# Binding an FAD-dependent oxidoreductase domain with a minibinder

How does a small protein grip a surface of loops, strands and a short helix, where charged side chains lie beside prolines and aromatic rings? Polar groups that give up water need new partners, while nonpolar patches need a close fit. This site, on an FAD-dependent oxidoreductase domain-containing protein from unclassified Elusimicrobiota, poses both problems to our 66-residue minibinder.

Target sequence: MGFCDVIVVGGGIIGTASAHFLSKRGHKVQILEQAAIPNPLGSSGDHAQAFPLTHGKDTFYTDLAVKAQALWRDLQHDTHQELLLQNGVLELATGDGAYEESCFQALTDLKLPVQKLNQAQLRERYRMLRVRGFKFGVFHQGGGMVWVKKAAELFAKATEKSGGRAEGGVRIVKVLKDKTGIQGVQDSKGKVWRSQNYVFAPGAWTRELLADVGLPLTVTKQECLYLRPPCNQGRYRPAHFPIISIRSKGMQCFPVHIHGFMKVSHMRKGVLSRSPGTEAVPDKDFEKKCRGFLKDLFQDLSNFADLEGRVAHFTRTPDGDFILDRLPGLANGWLATGFSGAACTFAPLVGQLVSQLVSGEKPVLNLHRFRIGRLRLRPKR

Starting binder: MRELFEKALDKALEYKEKNPDLKEIKIKVFRAEMLSGTVIVVSVEYWDPELKDFNSAGFQFKLKKK

This is the structural model for those sequences.
Amino acid sequence: MGFCDVIVVGGGIIGTASAHFLSKRGHKVQILEQAAIPNPLGSSGDHAQAFPLTHGKDTFYTDLAVKAQALWRDLQHDTHQELLLQNGVLELATGDGAYEESCFQALTDLKLPVQKLNQAQLRERYRMLRVRGFKFGVFHQGGGMVWVKKAAELFAKATEKSGGRAEGGVRIVKVLKDKTGIQGVQDSKGKVWRSQNYVFAPGAWTRELLADVGLPLTVTKQECLYLRPPCNQGRYRPAHFPIISIRSKGMQCFPVHIHGFMKVSHMRKGVLSRSPGTEAVPDKDFEKKCRGFLKDLFQDLSNFADLEGRVAHFTRTPDGDFILDRLPGLANGWLATGFSGAACTFAPLVGQLVSQLVSGEKPVLNLHRFRIGRLRLRPKR
Amino acid sequence: MRELFEKALDKALEYKEKNPDLKEIKIKVFRAEMLSGTVIVVSVEYWDPELKDFNSAGFQFKLKKK
Repeated sequence: MGFCDVIVVGGGIIGTASAHFLSKRGHKVQILEQAAIPNPLGSSGDHAQAFPLTHGKDTFYTDLAVKAQALWRDLQHDTHQELLLQNGVLELATGDGAYEESCFQALTDLKLPVQKLNQAQLRERYRMLRVRGFKFGVFHQGGGMVWVKKAAELFAKATEKSGGRAEGGVRIVKVLKDKTGIQGVQDSKGKVWRSQNYVFAPGAWTRELLADVGLPLTVTKQECLYLRPPCNQGRYRPAHFPIISIRSKGMQCFPVHIHGFMKVSHMRKGVLSRSPGTEAVPDKDFEKKCRGFLKDLFQDLSNFADLEGRVAHFTRTPDGDFILDRLPGLANGWLATGFSGAACTFAPLVGQLVSQLVSGEKPVLNLHRFRIGRLRLRPKR
Repeated sequence: MRELFEKALDKALEYKEKNPDLKEIKIKVFRAEMLSGTVIVVSVEYWDPELKDFNSAGFQFKLKKK
């Protein structure tokens, strides 16, 4: 009887977090990932991802982010590893600033520390920035960034220490099922992998793998660049500098990494991705936009050198809410996908919820917004 | 590779020479793995009294492919 209790399909941040929390509950877990763990083509292959508490008017997601923050802190304590860096997030407003105002109000209503800074206060506090074009900023210290690749690796490693396995180079192409449930998953080499329960966290490959479910998902291409400022790097490191988010410009800027590079990422809904399995580099027009953005934003940083670019593939639902639910008609199959670029922020909370659902326990929160039944399915016949 | 380390060190020393007011200088040269391949990073660290922390200047050099 040499089989596992749970197979997790997908070795990104959601899959590895799910495996971690399942293992903590005593399940023997096997992670199956088509590439390395984490997949370098997924968002979890990046150095860092932003961790905002702010979600505009949507206090449901802000409350979830607070719960996720506590879980990231617990993980840091337990592993003695820096994973969540709370260097803060500064949301800079142009125009009427309705989104940023909603962020301020939502955090205030939840009694979370937040500051609204007028232009004079921005100029005084952020002398390194050209703040002339912004009417105000909203800063919250509780946000910051997550070392997402490091976290995914730690989750996979902890799963193995608990007696599970993390298998890279295993591409699952078919779900084998009958009227009683899932009987196995088949890889591209014809091998069938079996367990009692199955968790699917396939990210951008969800539609392909689960085509018979007919999920109305889209995959978008999100671009980022890494650039090296030649000097003054210490003034922009996390100890002194927050995540800068400028929603009106669709751009987000990260502090300088200890090795001297700065990440600039696209925040807007990206173009549709037709082939998420193909590595792509950012468009040359995106580089020009990034360099113009940095030149306009920073007073004393210029001549950024040495580019490296990444393209991430975000799986989006029509309403922007996640999918975390049982697969239709399959008692032993669970789906966690559709995080619309927020997977890293919520990964430990999603992992906890997955572990509760698979174990037959009452989840710590109401999951009605995440149910598949809210979606119009178009199964392929 | 040795040639790139020497080039990186020369760059760091040039920076130090052109900035004589910097205090508590530490020069670090190390190998880093980037998505585009292996690079040699040189960092000129110095104490910044306004920041009350270390500041830095830095450069990288790509390894030549075979």

Every structure and every change in binding here is a computed prediction, not an observation. Substitutions are always in the binder, and each mutant is built on the running best, initially the starting design.

## 1. F30Y/N55V

Q: What verdict would you give F30Y/N55V for binding the target?

A: Very unfavourable; predicted binding drops sharply. In the starting binder, Phe30 on the first strand rests against target His259. Asn55, on the third strand, hydrogen-bonds to target Asn232 and the backbone of Gln233 and Gly234. Valine's side chain cannot make such bonds, a plausible cost, though tyrosine's added hydroxyl may also interfere. The mutant has no reliable bound model, so we keep the starting design.

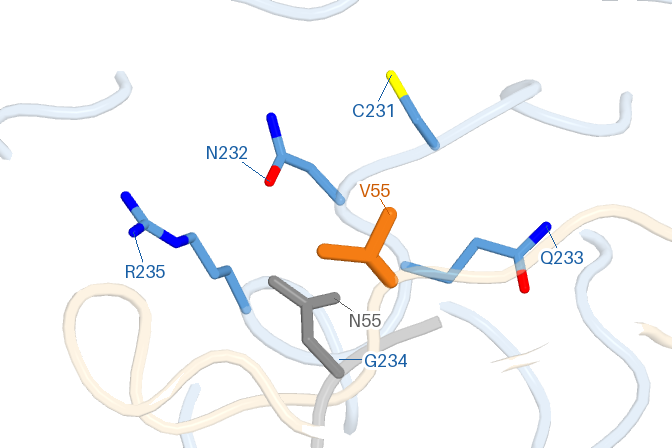
N55V overlaid on the earlier pose near target Asn232, Gln233 and Gly234, with the old side chain gray, the new one orange and target residues blue. Here and below, any dashes link polar atoms that lie close in one sampled model; only those that persist from model to model count as bonds in the text.

## 2. L51H/G58L

Q: Would L51H/G58L bind the target better or worse than the running best?

A: Far worse, by prediction. Binder Leu51 sits in a loop against target Gly234, Arg235 and His240, while Gly58 in the third strand pairs backbone to backbone with target Pro230. Histidine makes the loop contact more polar, and leucine may crowd the backbone pairing. With no dependable placement for the mutant, both remain inferences, and neither substitution stays.

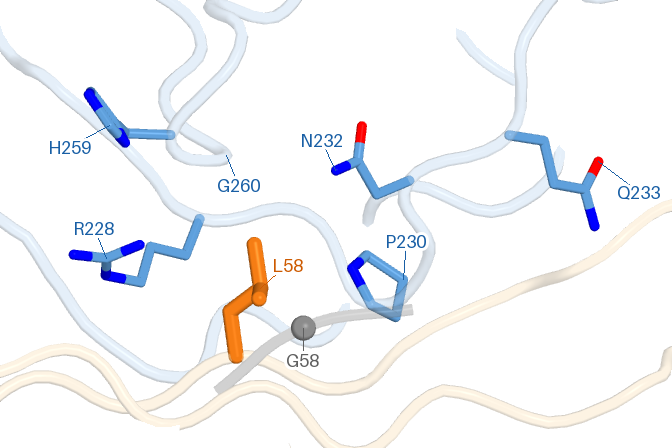
G58L beside target Arg228, Pro230 and Gln233.

## 3. D53E/F59I

Q: Does D53E/F59I compromise binding relative to the running best?

A: Yes, severely, in the prediction. Both positions lie on the binder's third strand, where Asp53 hydrogen-bonds to target His240 and Phe59 only grazes target Arg228. Glutamate keeps the charge but may overshoot the histidine; isoleucine could instead disturb the binder's own packing. No convincing complex emerges, and the running best stands.

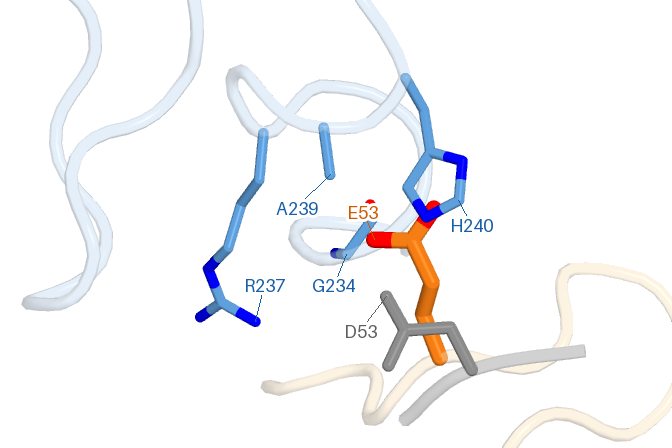
D53E superimposed on the earlier pose, near target Arg237 and His240.

## 4. E50F/A57G

Q: How does E50F/A57G affect this binder compared with the running best?

A: It probably underperforms, with weaker predicted binding. Binder Glu50, in a loop, brushes target Arg235, whereas phenylalanine finds no lasting partner. Ala57 on the third strand nestles against target Cys231; glycine, lacking the methyl group, only skims that region.

Elsewhere, binder Tyr15 and Gln60 gain hydrogen bonds and Leu35 reaches target Tyr226. However, Leu35 loses its backbone bond to target Glu308, and Asp53 its bond to target His240. The exchange seems unprofitable, and we drop the pair.

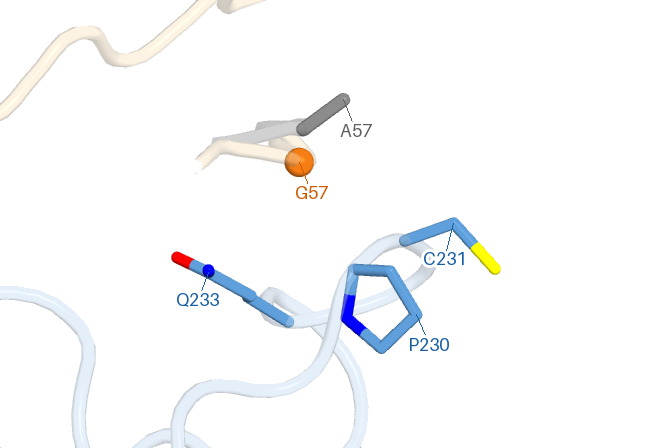
A57G next to target Pro230, Cys231 and Gln233.

## 5. D48F/D53N

Q: Which binds the target more strongly, D48F/D53N or the running best?

A: The running best, by a wide predicted margin. Binder Asp48, on the second strand, lies just within reach of target Arg235, and Asp53 bonds to target His240. Asparagine can still hydrogen-bond, but both substitutions remove negative charge near an arginine-rich patch, which may explain why the mutant finds no trustworthy pose. Both aspartates stay.

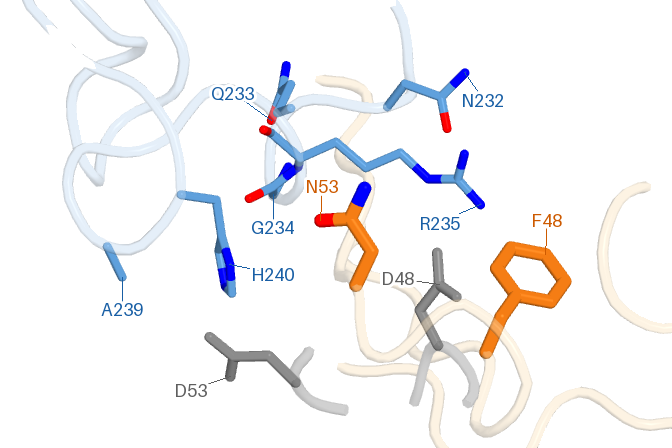
D53N and D48F laid onto the earlier pose, near target Arg235 and His240.

## 6. N55W/G58L

Q: What is your verdict on N55W/G58L for binding the target?

A: Strongly unfavourable; computed binding falls a long way. Tryptophan replaces the small amide that bonds to target residues Asn232 to Gly234, and leucine again sits where the binder's backbone meets target Pro230. The third strand may be unable to lie close with this bulk, but the bound structure is too uncertain to tell. We discard the mutant.

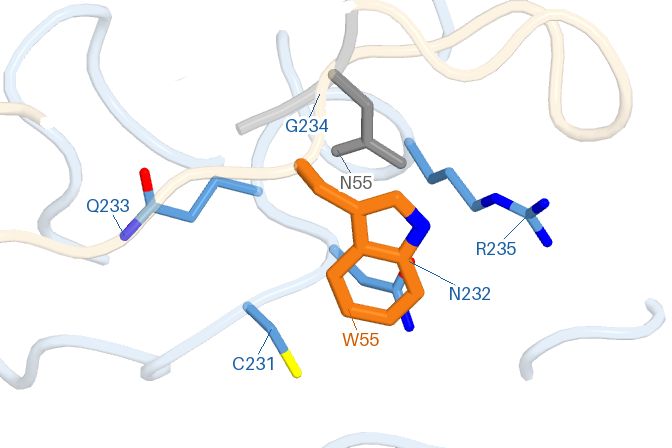
N55W placed on the earlier pose beside target Asn232, Gln233 and Gly234.

## 7. D48E/F54P

Q: Would D48E/F54P bind better or worse than the running best?

A: Much worse, as modelled, with no credible bound arrangement. Binder Asp48 makes only glancing contact with target Arg235, as does Phe54 with target Gly234 and Arg237, so contacts explain little. Proline lacks a backbone NH and may distort the third strand between Asp53 and Asn55, though the longer glutamate cannot be excluded. The running best is unchanged.

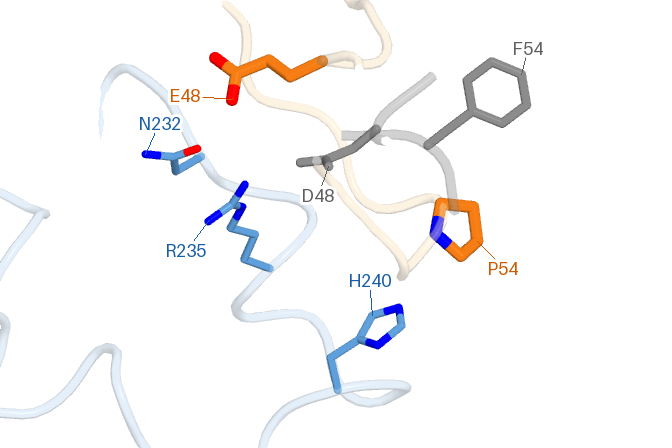
F54P and D48E overlaid on the earlier pose, with target Asn232, Arg235 and His240.

## 8. L51F/F59Q

Q: Does L51F/F59Q compromise binding relative to the running best?

A: Yes, it is predicted to. Binder Phe51 covers the same target residues as leucine did, and Gln59 merely brushes target Arg228 and Asp306. Binder Leu35 gains packing on target Tyr226, and Gln60 a backbone bond to Asp306. Against that, binder Met34 leaves target Glu308, and Gly58 loses its pairing with Pro230. A loosened strand may be the cost, and neither substitution carries forward.

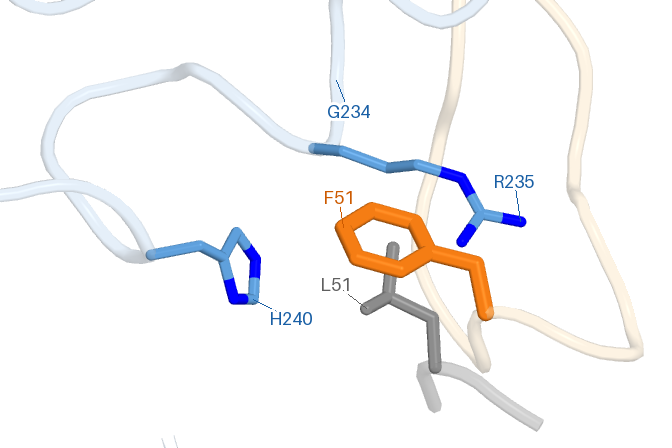
L51F against target Gly234, Arg235 and His240, with the old binder laid onto the new pose.

## 9. E50L/A57G

Q: How would you evaluate E50L/A57G against the running best?

A: It probably underperforms; modelled binding is weaker. Binder Leu50 gives up glutamate's light touch on target Arg235, and Gly57 again loses the snug fit against target Cys231. A new backbone bond from binder Gln60 to target Asp306 apparently does not compensate. Like mutant 4, this one removes both a charge and a methyl group, so we cannot separate their effects. We retain Glu50 and Ala57.

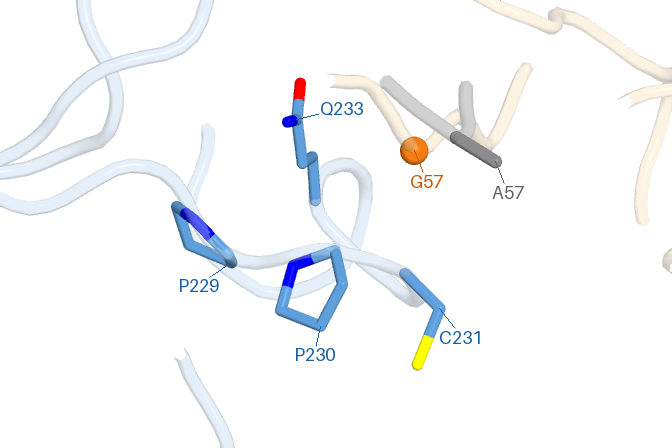
A57G alongside target Pro229, Pro230, Cys231 and Gln233.

## 10. L35K/L51T

Q: Rank L35K/L51T against the running best: which binds more strongly?

A: The running best is predicted to be far stronger. Binder Leu35, in a loop, lies against target Glu308 and Arg310 and bonds to Glu308 through its backbone. Lysine might suit the glutamate but repel the arginine, while threonine offers less nonpolar surface than Leu51 to the patch around target His240. The mutant cannot be placed with confidence, and we set it aside.

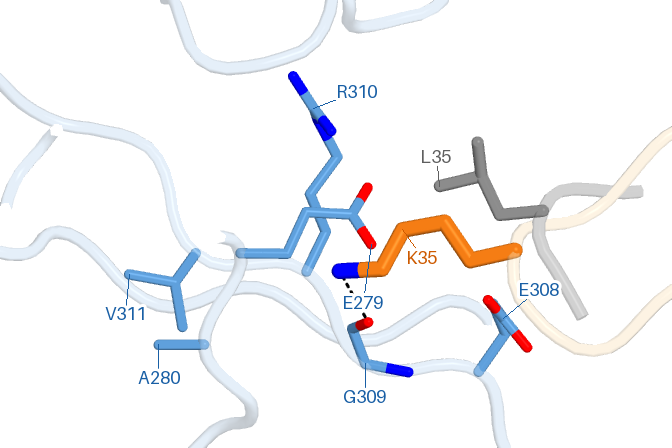
L35K near target Glu279, Glu308 and Arg310.

## 11. A32L/G58S

Q: What verdict would you give A32L/G58S?

A: Favourable; predicted binding goes up. On the binder's first strand, Ala32 has no steady partner, but leucine reaches target His259. Ser58 preserves the backbone pairing with target Pro230 and adds hydrogen bonds to Arg228 and Gln233. A small hydroxyl seems to suit this polar spot in a way leucine may not. Either substitution could supply the gain, and both enter the new running best.

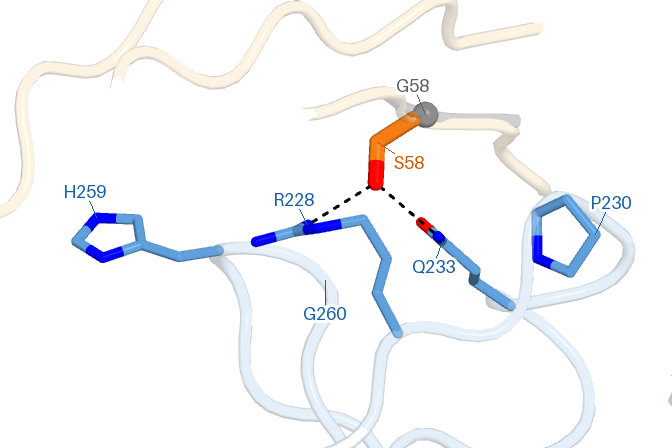
G58S among target Arg228, Pro230 and Gln233.

## 12. A12G/L35Y

Q: Would A12G/L35Y bind better or worse than the running best?

A: Better, according to the prediction. Position 12, in the binder's helix, makes no sustained target contact as alanine or glycine. Binder Tyr35 keeps the backbone bond to target Glu308 but trades leucine's packing there for Pro40 and Arg310, both good partners for an aromatic ring.

Binder Leu32, Ser36 and Phe59 also settle against target Phe261, Glu308 and Pro230, respectively, while Asn55 loses its bond to Asn232. Tyrosine is the likelier contributor, although it is not tested alone. We carry both forward.

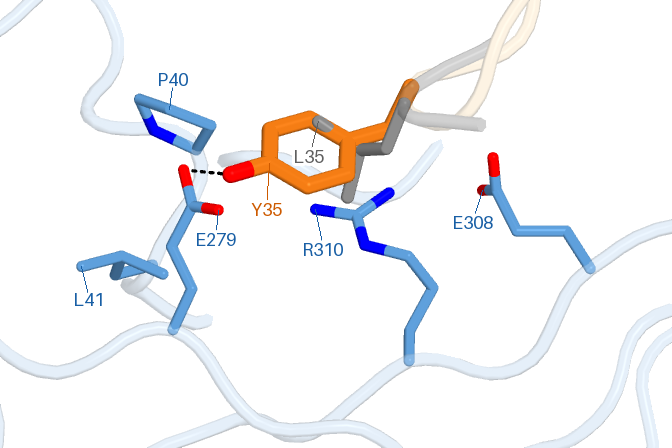
L35Y beside target Pro40, Glu308 and Arg310.

## 13. Y15A/S58A

Q: Does Y15A/S58A compromise binding relative to the running best?

A: Yes, computed binding weakens. Tyr15, in the binder's helix, leans on target Cys231, a contact alanine loses. Ala58 keeps the backbone pairing with target Pro230 but has no hydroxyl for Arg228 and Gln233. Binder Tyr35 gains contacts with target Gly45 and Glu308, yet Met34, Asn55 and Phe59 each lose packing. Either truncation could be responsible, so Tyr15 and Ser58 both stay.

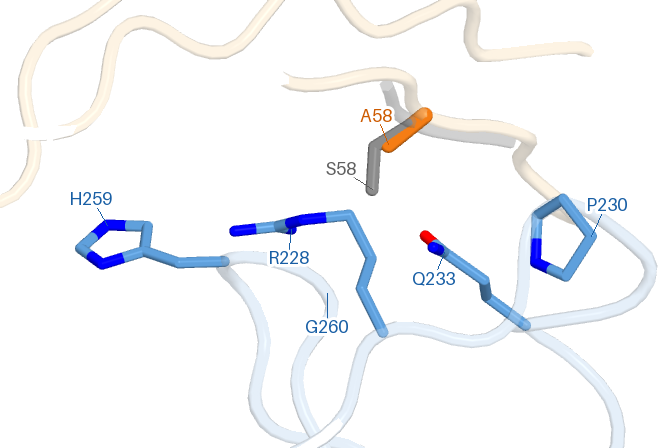
S58A near target Arg228, Pro230 and Gln233.

## The resulting design

The overall best is mutant 12, which carries A12G/A32L/L35Y/G58S. It is predicted to bind far better than the starting design, with a confidently modelled interface.

Final binder: MRELFEKALDKGLEYKEKNPDLKEIKIKVFRLEMYSGTVIVVSVEYWDPELKDFNSASFQFKLKKK

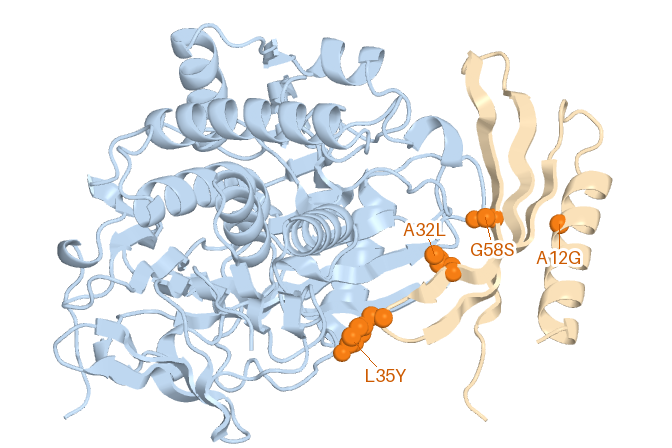
The whole final complex, with the target pale blue, the binder pale orange and side chains that differ from the start as orange spheres.

## What this target wants

The predictions favor a binder strand lying close along target Pro230 to Gly234, paired through the backbone at Ser56 and Ser58. Its side chains are mostly compact: Asp53 for target His240, Asn55 for the target backbone, Ala57 for Cys231, and the serines for Gln233 and the neighbouring arginines. Binder Gln60 extends this polar network to target Arg228 and Asp306.

Around that strand, they favor larger nonpolar or aromatic side chains: binder Tyr15 on target Cys231, Phe30 and Leu32 on His259, Met34 on Tyr226 and Leu307, Tyr35 on Pro40 and Arg310, and Leu51 beside His240. The binder's loop at Tyr35 and Ser36 should keep its hydrogen bonds to target Glu308.

They disfavor bulky or greasy replacements at binder positions 55 and 58, proline at 54, glycine at 57, lysine at 35, and the tested replacements for Asp48, Glu50, Leu51, Asp53 and Phe59. Because every substitution is tested with a partner, these cautions are firmer for the pairs than for any single residue.